Antibody variants against an SCP2 domain

The surface this antibody covers is a largely polar patch of helices and loops on an SCP2 domain-containing protein from Alphaproteobacteria. Every structure and binding effect we discuss is inferred by computation, not measured.

Here is the target: MRERMRDGIAMAQTEKAPAGRQAQAAAQAVDEIETLLKAALTGDMSLGATLKFVHPGVDMLVIDGTKTPNEVHRRDVPADCTIHIDPVLNLNIFQRHIDQNVAFRQGHIRIVGDPTIVARLRPIMARNAGTVSD

And here is the starting Fv: VH: QVQLVQSGAEVKKPGASVKVSCKGSGYTFINSYMHWVRQAPGQRLEWIGEILPQNGNIRYNQKFKGRVTLTVDISASTAYMELSSLRSEDTAVYYCARQPGKGDYFDIWGQGTLVTVSS VL: DVVMTQSPLSLPVTPGEPASISCRSSQSLYNPVVGTSLNWYLQKPGQSPQLLIYGVSNRFSGVPDRFSGSGSGTDFTLKISRVEAEDVGVYYCMQNLHYPLTFGQGTKVEIK

Co-folded model of the target and the binder:
């Protein structure tokens, strides 16, 4: 598949951050995202595909949407869509502080595979959020 | 009252460096992108680069890569642009500009910092 | 680099008359994920630029309805239906789709 759109958008360059705090924040962000996904994806609505988030320097997260309920894990398996994204940015997108499409356009996100799978994720998470019992 | 307040004007000799600061207030600093743009006398606006404060990711205009460094101090809600190996053609007004995290436009600009490079 | 070309570069106007500024890009500014990334700024004398229009046609908060934007692909237009004295300054189009981000040369609007 030609990656013309990804080739036309400059890749984000890694830059210096305050020492030590960036690594801890990255690992904590992955833990928070995993918690959000596990809570939101336990319902009967399947993603219908496998979606993988690759986070530089820390654990990846995989949504196995071939199962009902969807399974969330950290094993590196093949996926129908793979998203390369900084984990702190990923968390802030899930928290709705940063728009995912704008971040993608600006080269902060690289997508390999079928990007329409990403578009299916948020409706499933929103629907399940109202069904969690105390 | 979102605002960006920049450091004062600078006069530099060729070969020196300059570091311009941009303090943001009235918004959550890490939830927006910070851009740097310059305007030489009588010239169009020229984009220098952007930084995303929450993770430190940077994109440079390749024309400036190697001479420009963008940084942030999150605790001070302040962004910095350092330009090294100054030349007379670097004489310009330097602006910081905010891009909100949910938009693709610059909605707030700093007041500008005049940097004059003369022998 | 995407070249942004404005026309005219100088636009003397009589107050109360319309004004029209063209911006042409060397590449399409449309992306199916984010739409069209074309913005207009006004830099009044001695001031920083200020946002007028984003996404081709959306007026930013507080911008008078005499300002309107239109266009698609590579051809865009900013219109001022009735120019007022406070509208003087240099107008810039900007694209935020392709890196590096680029501006037009500017169109200086002044009262004749």
């Amino acid at each position: 598949m030609r990656e013309r759109m990804r080739d036309g958008i400059a890749m984000a360059q890694t830059e210096k951050a305050p020492a030590g705090r960036q690594a801890q924040a990255a690992a904590q962000a992955v833990d928070e995202i995993e918690t959000l996904l596990k809570a939101a994806l336990t319902g009967d609505m399947s993603l219908g595909a496998t979606l993988k988030f690759v986070h530089p320097g820390v654990d990846m997260l995989v949504i196995d949407g071939t199962k009902t309920p969807n399974e969330v894990h950290r094993r590196d398996v093949p996926a129908d869509c793979t998203i390369h994204i900084d984990p702190v940015l990923n968390l802030n997108i899930f928290q709705r502080h940063i728009d995912q499409n704008v971040a993608f356009r600006q080269g902060h996100i690289r997508i390999v595979g079928d990007p329409t799978i990403v578009a299916r994720l948020r409706p499933i998470m929103a629907r399940n959020a109202g069904t969690v019992s105390d | 009252q979102v605002q960006l307040v920049q450091s004062g004007a600078e006069v530099k000799k060729p070969g020196a460096s300059v570091k311009v600061s941009c303090k943001g207030s009235g918004y959550t600093f890490i939830n927006s992108y910070m851009h740097w743009v310059r305007q030489a006398p009588g010239q169009r606006l020229e984009w220098i680069g952007e930084i995303l404060p929450q993770n430190g990711n940077i994109r440079y205009n390749q024309k400036f890569k190697g001479r420009v460094t963008l940084t942030v101090d999150i605790s001070a809600s302040t962004a910095y642009m350092e330009l090294s190996s100054l030349r007379s053609e670097d004489t310009a007004v330097y602006y910081c500009a905010r891009q909100p995290g949910k938009g693709d436009y610059f909605d707030i600009w700093g007041q500008g910092t005049l940097v004059t490079v003369s022998s | 680099d995407v070249v942004m070309t404005q026309s005219p570069l100088s636009l003397p106007v009589t107050p109360g008359e319309p004004a029209s500024i063209s911006c042409r890009s060397s590449q399409s500014l449309y992306n199916p994920v984010v739409g069209t990334s074309l913005n207009w700024y006004l830099q009044k004398p001695g001031q920083s630029p200020q946002l007028l229009i984003y996404g081709v046609s959306n007026r930013f908060s507080g911008v008078p309805d005499r300002f309107s934007g239109s266009g698609s692909g590579t051809d865009f237009t900013l219109k001022i239906s009735r120019v007022e004295a406070e509208d003087v300054g240099v107008y810039y189009c900007m694209q935020n789709l392709h890196y590096p981000l680029t501006f037009g040369q500017g169109t200086k609007v002044e009262i004749k």

Numbering is sequential along each chain. H: and L: mark the binder's heavy and light chains, and target residues have no prefix. Initially, the heavy chain covers Val88, Leu89, Asn92, His97, Gln106 and His108, while the light chain gathers around Asn101 and Arg105. We compare each mutant with the baseline, the best design so far.

1. We begin with H:Asn57 to Asp plus L:Asn31 to Ser, and predicted affinity increases. H:Asn57 rested against His108. In a shifted pose, the aspartate hydrogen-bonds to that histidine, touches Thr14 and forms a salt bridge with Lys16. The light-chain replacement gives up only a glancing contact with Met5. The new charge may help, but we cannot separate the two replacements. Both enter the baseline.

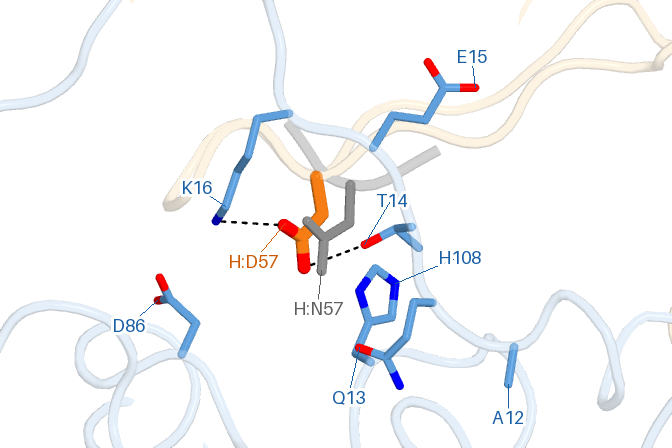
H:Asn57 to Asp near Thr14, Lys16 and His108, with the old side chain gray, the new one orange and target residues blue. Dashes in these pictures mark polar contacts in a single prediction; the text counts only contacts that most of the models share.

2. With H:Tyr33 to Val and L:Leu97 to Thr, predicted binding is greatly reduced. The tyrosine lay against Gln106 and His108, and the leucine against Arg105. Smaller side chains might leave gaps at either place, though the mutant has no reliable pose to inspect.

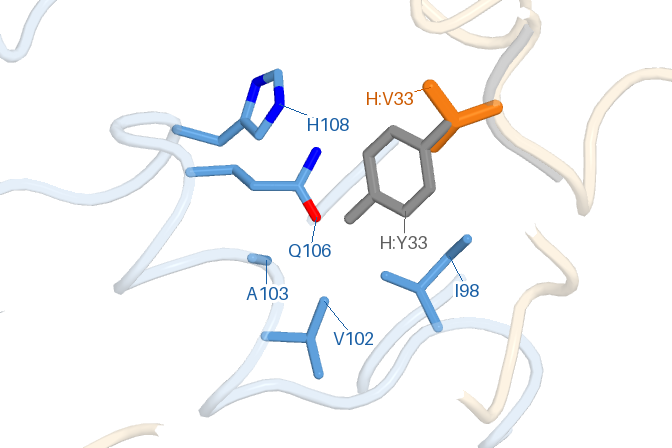
H:Tyr33 to Val, overlaid on the baseline pose beside Gln106 and His108.

3. Changing H:Asp57 to Arg sharply decreases predicted affinity. The aspartate paired with Lys16 and His108, so a long, positive side chain could bring repulsion or crowding. That remains an inference, because this complex cannot be modelled with confidence.

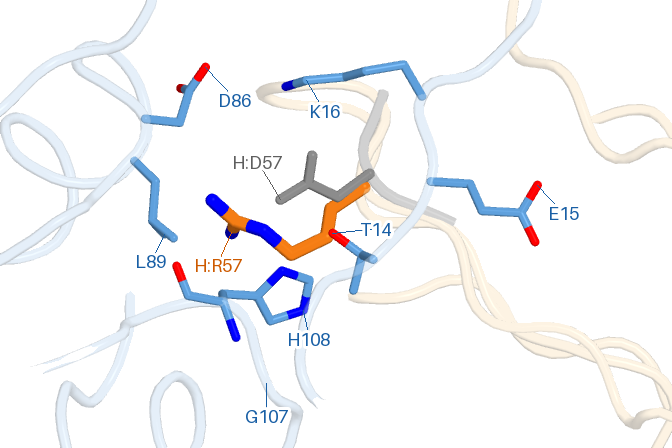
H:Asp57 to Arg, placed on the baseline pose near Lys16 and His108.

4. The H:Asn31 to Ser mutant is predicted to bind much more weakly. Asparagine leaned on His97, and serine may be too short to do so, although its placement is uncertain.

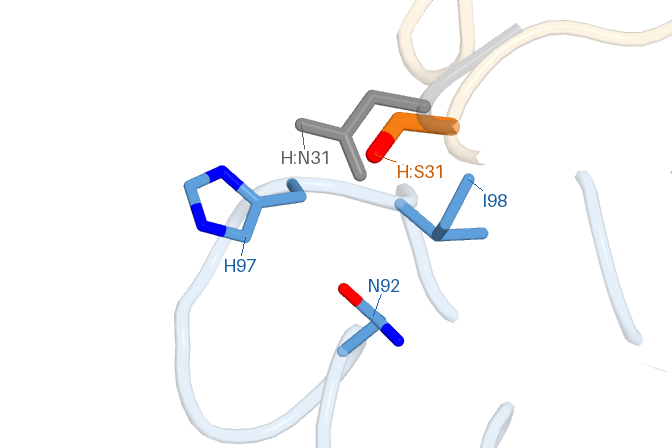
H:Asn31 to Ser, superimposed on the baseline pose with Asn92, His97 and Ile98.

5. Next comes H:Ile58 to Ala, and predicted binding is improved. Isoleucine touched Glu15 and Ala17 and shared a backbone hydrogen bond with Glu15, whereas alanine makes no lasting contact. The pose shifts, breaking the salt bridge from H:Asp57 to Lys16 and separating H:Gln54 from Leu89. These losses do not explain the improvement. We carry the alanine forward.

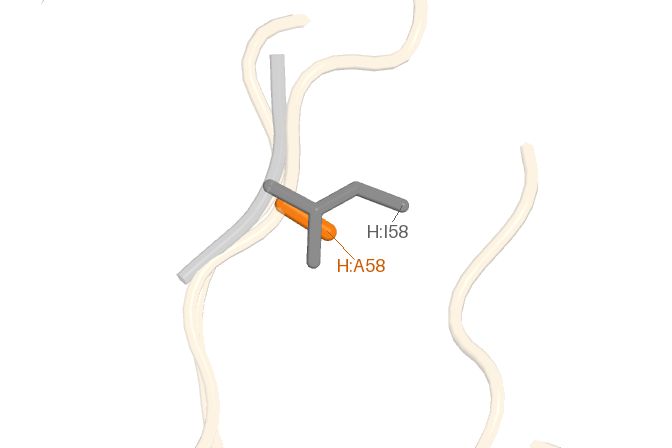
H:Ile58 to Ala, with the earlier binder laid onto the new pose and no target residue near enough to draw.

6. With H:Asn31 to Lys, predicted affinity decreases steeply. A compact, neutral neighbor of His97 becomes long and charged, which may suit this spot poorly. No dependable pose emerges to tell us more.

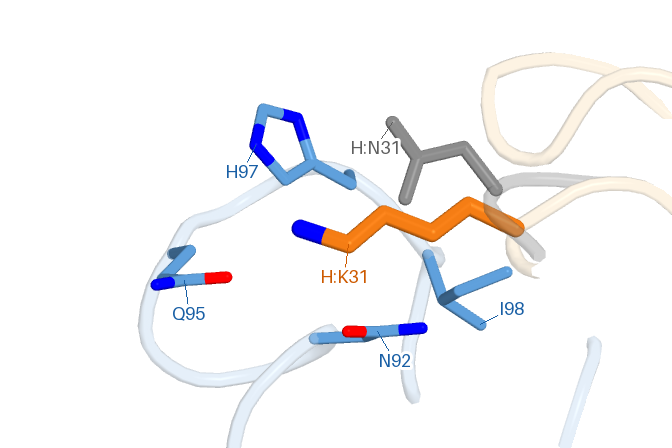
H:Asn31 to Lys, overlaid on the baseline pose near Asn92, Gln95 and His97.

7. Replacing H:Lys102 with Asp greatly reduces predicted binding. Lysine lay along Arg96 and donated a hydrogen bond to its backbone. Aspartate instead forms a salt bridge with that arginine. The antibody shifts, pairing H:Glu50 with Arg105 but losing contacts at Val88, Asn92 and His108. The new charge pairs apparently fail to compensate for the rearrangement.

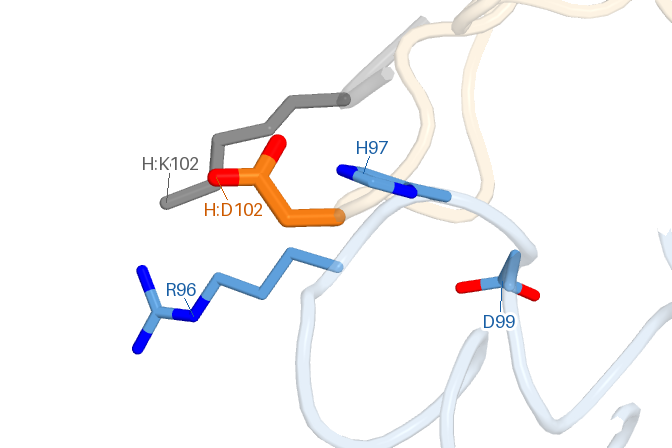
H:Lys102 to Asp beside Arg96, His97 and Asp99.

8. The H:Asn31 to Tyr mutant is predicted to bind more tightly. Where asparagine simply touched His97, tyrosine rests against both Asn92 and His97 and hydrogen-bonds to the histidine. A broad ring with a polar tip plausibly suits these two polar side chains. Elsewhere, H:Leu52 meets Leu89, H:Gln54 hydrogen-bonds to Asn92 and H:Asp104 pairs with Arg105, while H:Ile30 loses its backbone bond to Asn92 and H:Lys102 its packing against Arg96. The tyrosine joins the baseline.

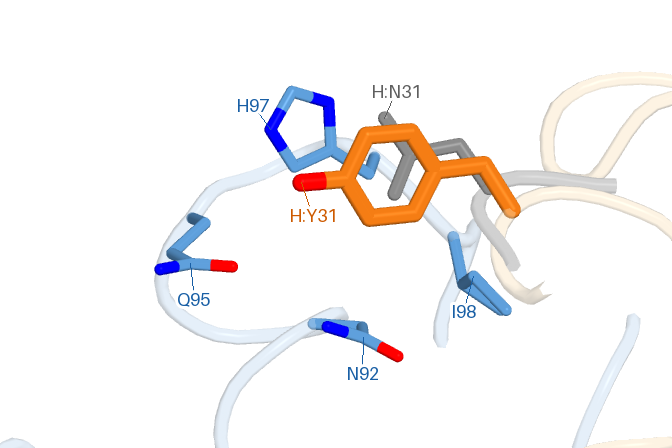
H:Asn31 to Tyr among Asn92, Gln95, His97 and Ile98.

9. Going from H:Tyr31 to Ala, we see a large decrease in predicted affinity. There is no trustworthy pose, but a methyl group is unlikely to span Asn92 and His97 and cannot supply the tyrosine's hydrogen bond.

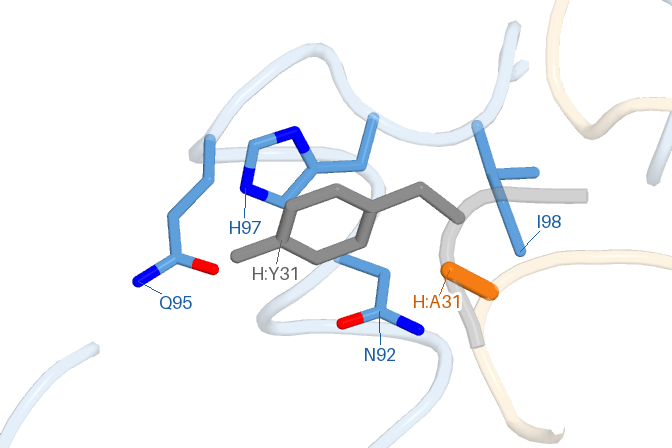
H:Tyr31 to Ala near Asn92 and His97.

10. Combining H:Gln54 to Ile with H:Lys102 to Thr leaves predicted binding essentially unchanged. Isoleucine keeps the Val88 contact and trades the hydrogen bond to Asn92 for packing against Leu89 and Asn92. Threonine loses the bond to the Arg96 backbone and only grazes that loop. Both replacements may be neutral, or a gain may offset a loss. We keep neither.

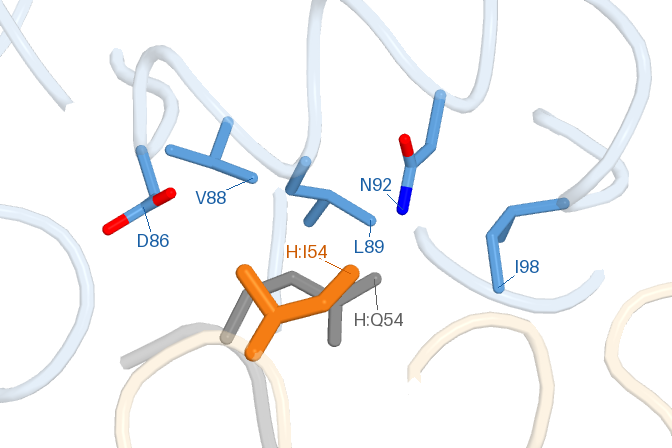
H:Gln54 to Ile alongside Val88, Leu89 and Asn92.

11. For H:Gln54 to Tyr, predicted binding is strongly reduced. The ring reaches beyond Val88 to Asp86, Leu89 and Ile98, but gives up glutamine's hydrogen bond to Asn92. Meanwhile H:Tyr33 leaves Gln106 and H:Leu52 leaves Leu89. Despite some new contacts elsewhere, the bulky ring seems to fit at its neighbors' expense.

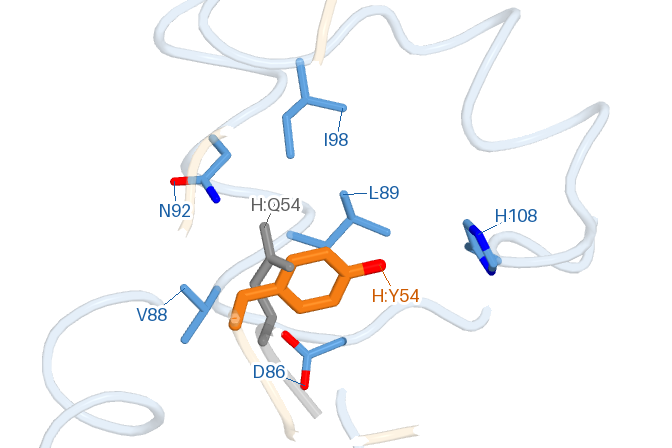
H:Gln54 to Tyr with Asp86, Val88, Leu89 and Ile98.

12. The mutant carrying H:Ile30 to Leu and H:Tyr31 to Thr is predicted to bind far more weakly. Either residue at H:30 only brushes the target. Threonine still touches His97 but lacks the hydrogen bond and the Asn92 contact. We might suspect the missing ring, though neither replacement is tested alone.

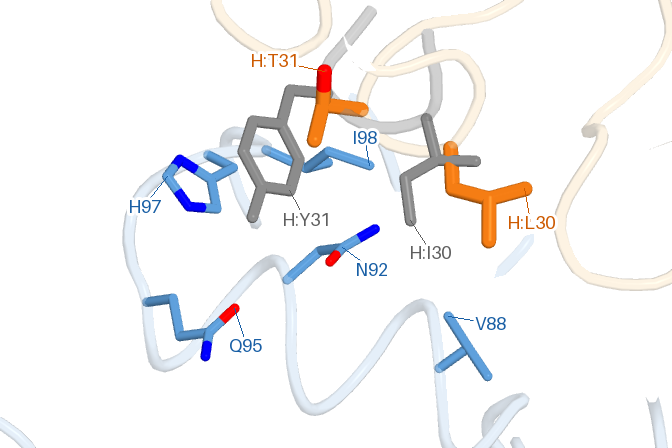
H:Ile30 to Leu and H:Tyr31 to Thr near Val88, Asn92 and His97.

13. Predicted affinity decreases sharply with H:Tyr31 to Asp. Aspartate hydrogen-bonds to both Asn92 and His97, but rests only against the histidine. Hydrogen bonds alone appear insufficient here, perhaps because the ring's surface matters or because shielding a charge from water is costly.

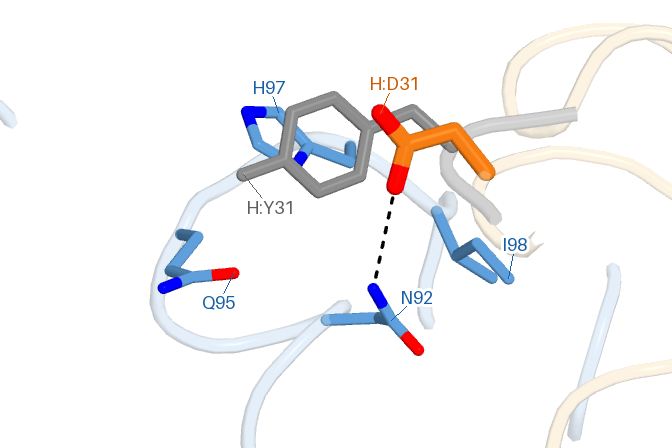
H:Tyr31 to Asp beside Asn92 and His97.

14. When we change H:Asp104 to Trp, predicted binding is greatly reduced. The aspartate formed a salt bridge with Arg105, which neutral tryptophan cannot make. Its bulk may also interfere, but the pose is too uncertain to say.

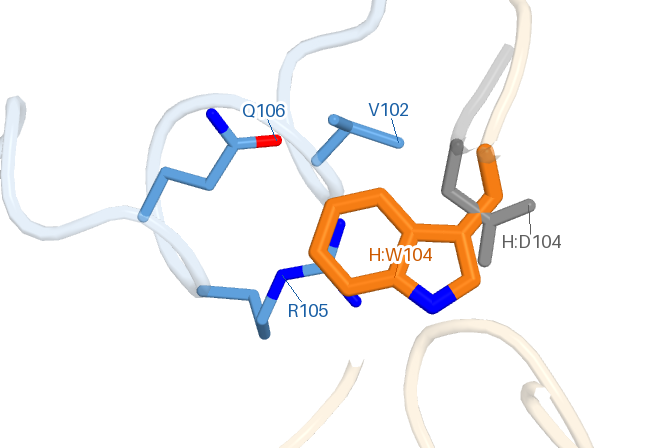
H:Asp104 to Trp, laid onto the baseline pose near Val102, Arg105 and Gln106.

15. Together, H:Asn55 to Tyr and L:Val33 to Leu decrease predicted affinity substantially. Tyrosine keeps asparagine's contact with Asp86 and adds a hydrogen bond to Glu15, while the light-chain position moves from Asn101 to Phe104. The pose shifts, and H:Gln54 loses its bond to Asn92. Either larger side chain could be displacing the antibody.

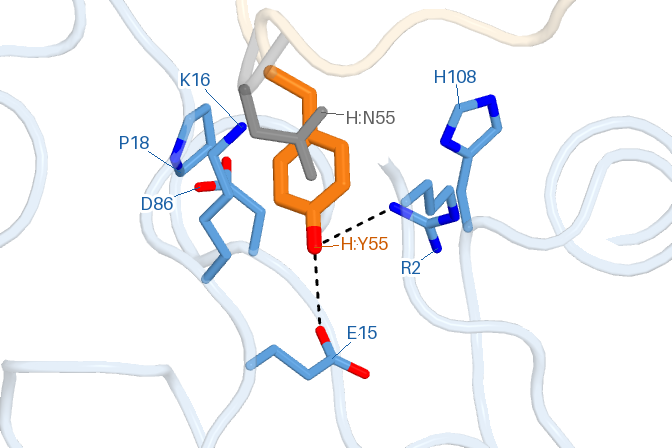
H:Asn55 to Tyr near Glu15, Lys16 and Asp86.

16. With H:Tyr31 to Leu, the antibody is predicted to bind more weakly, though the drop is milder than with alanine or aspartate. Leucine covers Asn92, His97 and Ile98 in a shifted pose, without the hydrogen bond, and H:Leu52 loses Leu89. Its nonpolar bulk probably replaces part of what the ring provides.

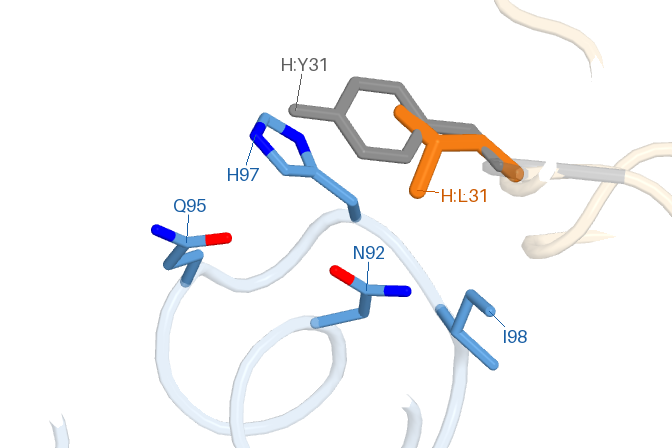
H:Tyr31 to Leu among Asn92, His97 and Ile98.

The best design in the series combines H:Asn31 to Tyr, H:Asn57 to Asp, H:Ile58 to Ala and L:Asn31 to Ser. It is predicted to bind much more tightly than the start, with a confidently modelled interface.

Here is its sequence: VH: QVQLVQSGAEVKKPGASVKVSCKGSGYTFIYSYMHWVRQAPGQRLEWIGEILPQNGDARYNQKFKGRVTLTVDISASTAYMELSSLRSEDTAVYYCARQPGKGDYFDIWGQGTLVTVSS VL: DVVMTQSPLSLPVTPGEPASISCRSSQSLYSPVVGTSLNWYLQKPGQSPQLLIYGVSNRFSGVPDRFSGSGSGTDFTLKISRVEAEDVGVYYCMQNLHYPLTFGQGTKVEIK

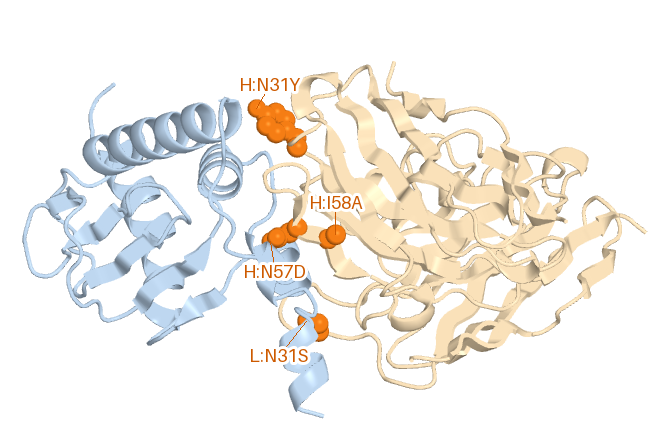
The whole final complex, with the target pale blue, the binder pale orange and side chains that differ from the start as orange spheres.

So what does this target want? Against Asn92 and His97, the predictions favor tyrosine at H:31, which offers both broad packing and a hydrogen bond. They favor keeping H:Tyr33 beside Gln106, which also hydrogen-bonds with the unvaried H:Glu50 and H:Gln99. Around Arg105, they favor an acid at H:104, with nonpolar L:Val34 and L:Leu97 alongside.

A medium-sized residue appears to suit H:54, and lysine suits H:102, where threonine is tolerated together with H:Ile54. Alanine is preferred at H:58 and aspartate at H:57, although neither steadily contacts the target in the final model.

The predictions argue against small or charged residues at H:31, charge reversals at H:57 or H:102, and large rings at H:54 or H:104. They favor added contacts that leave the surrounding interface largely intact.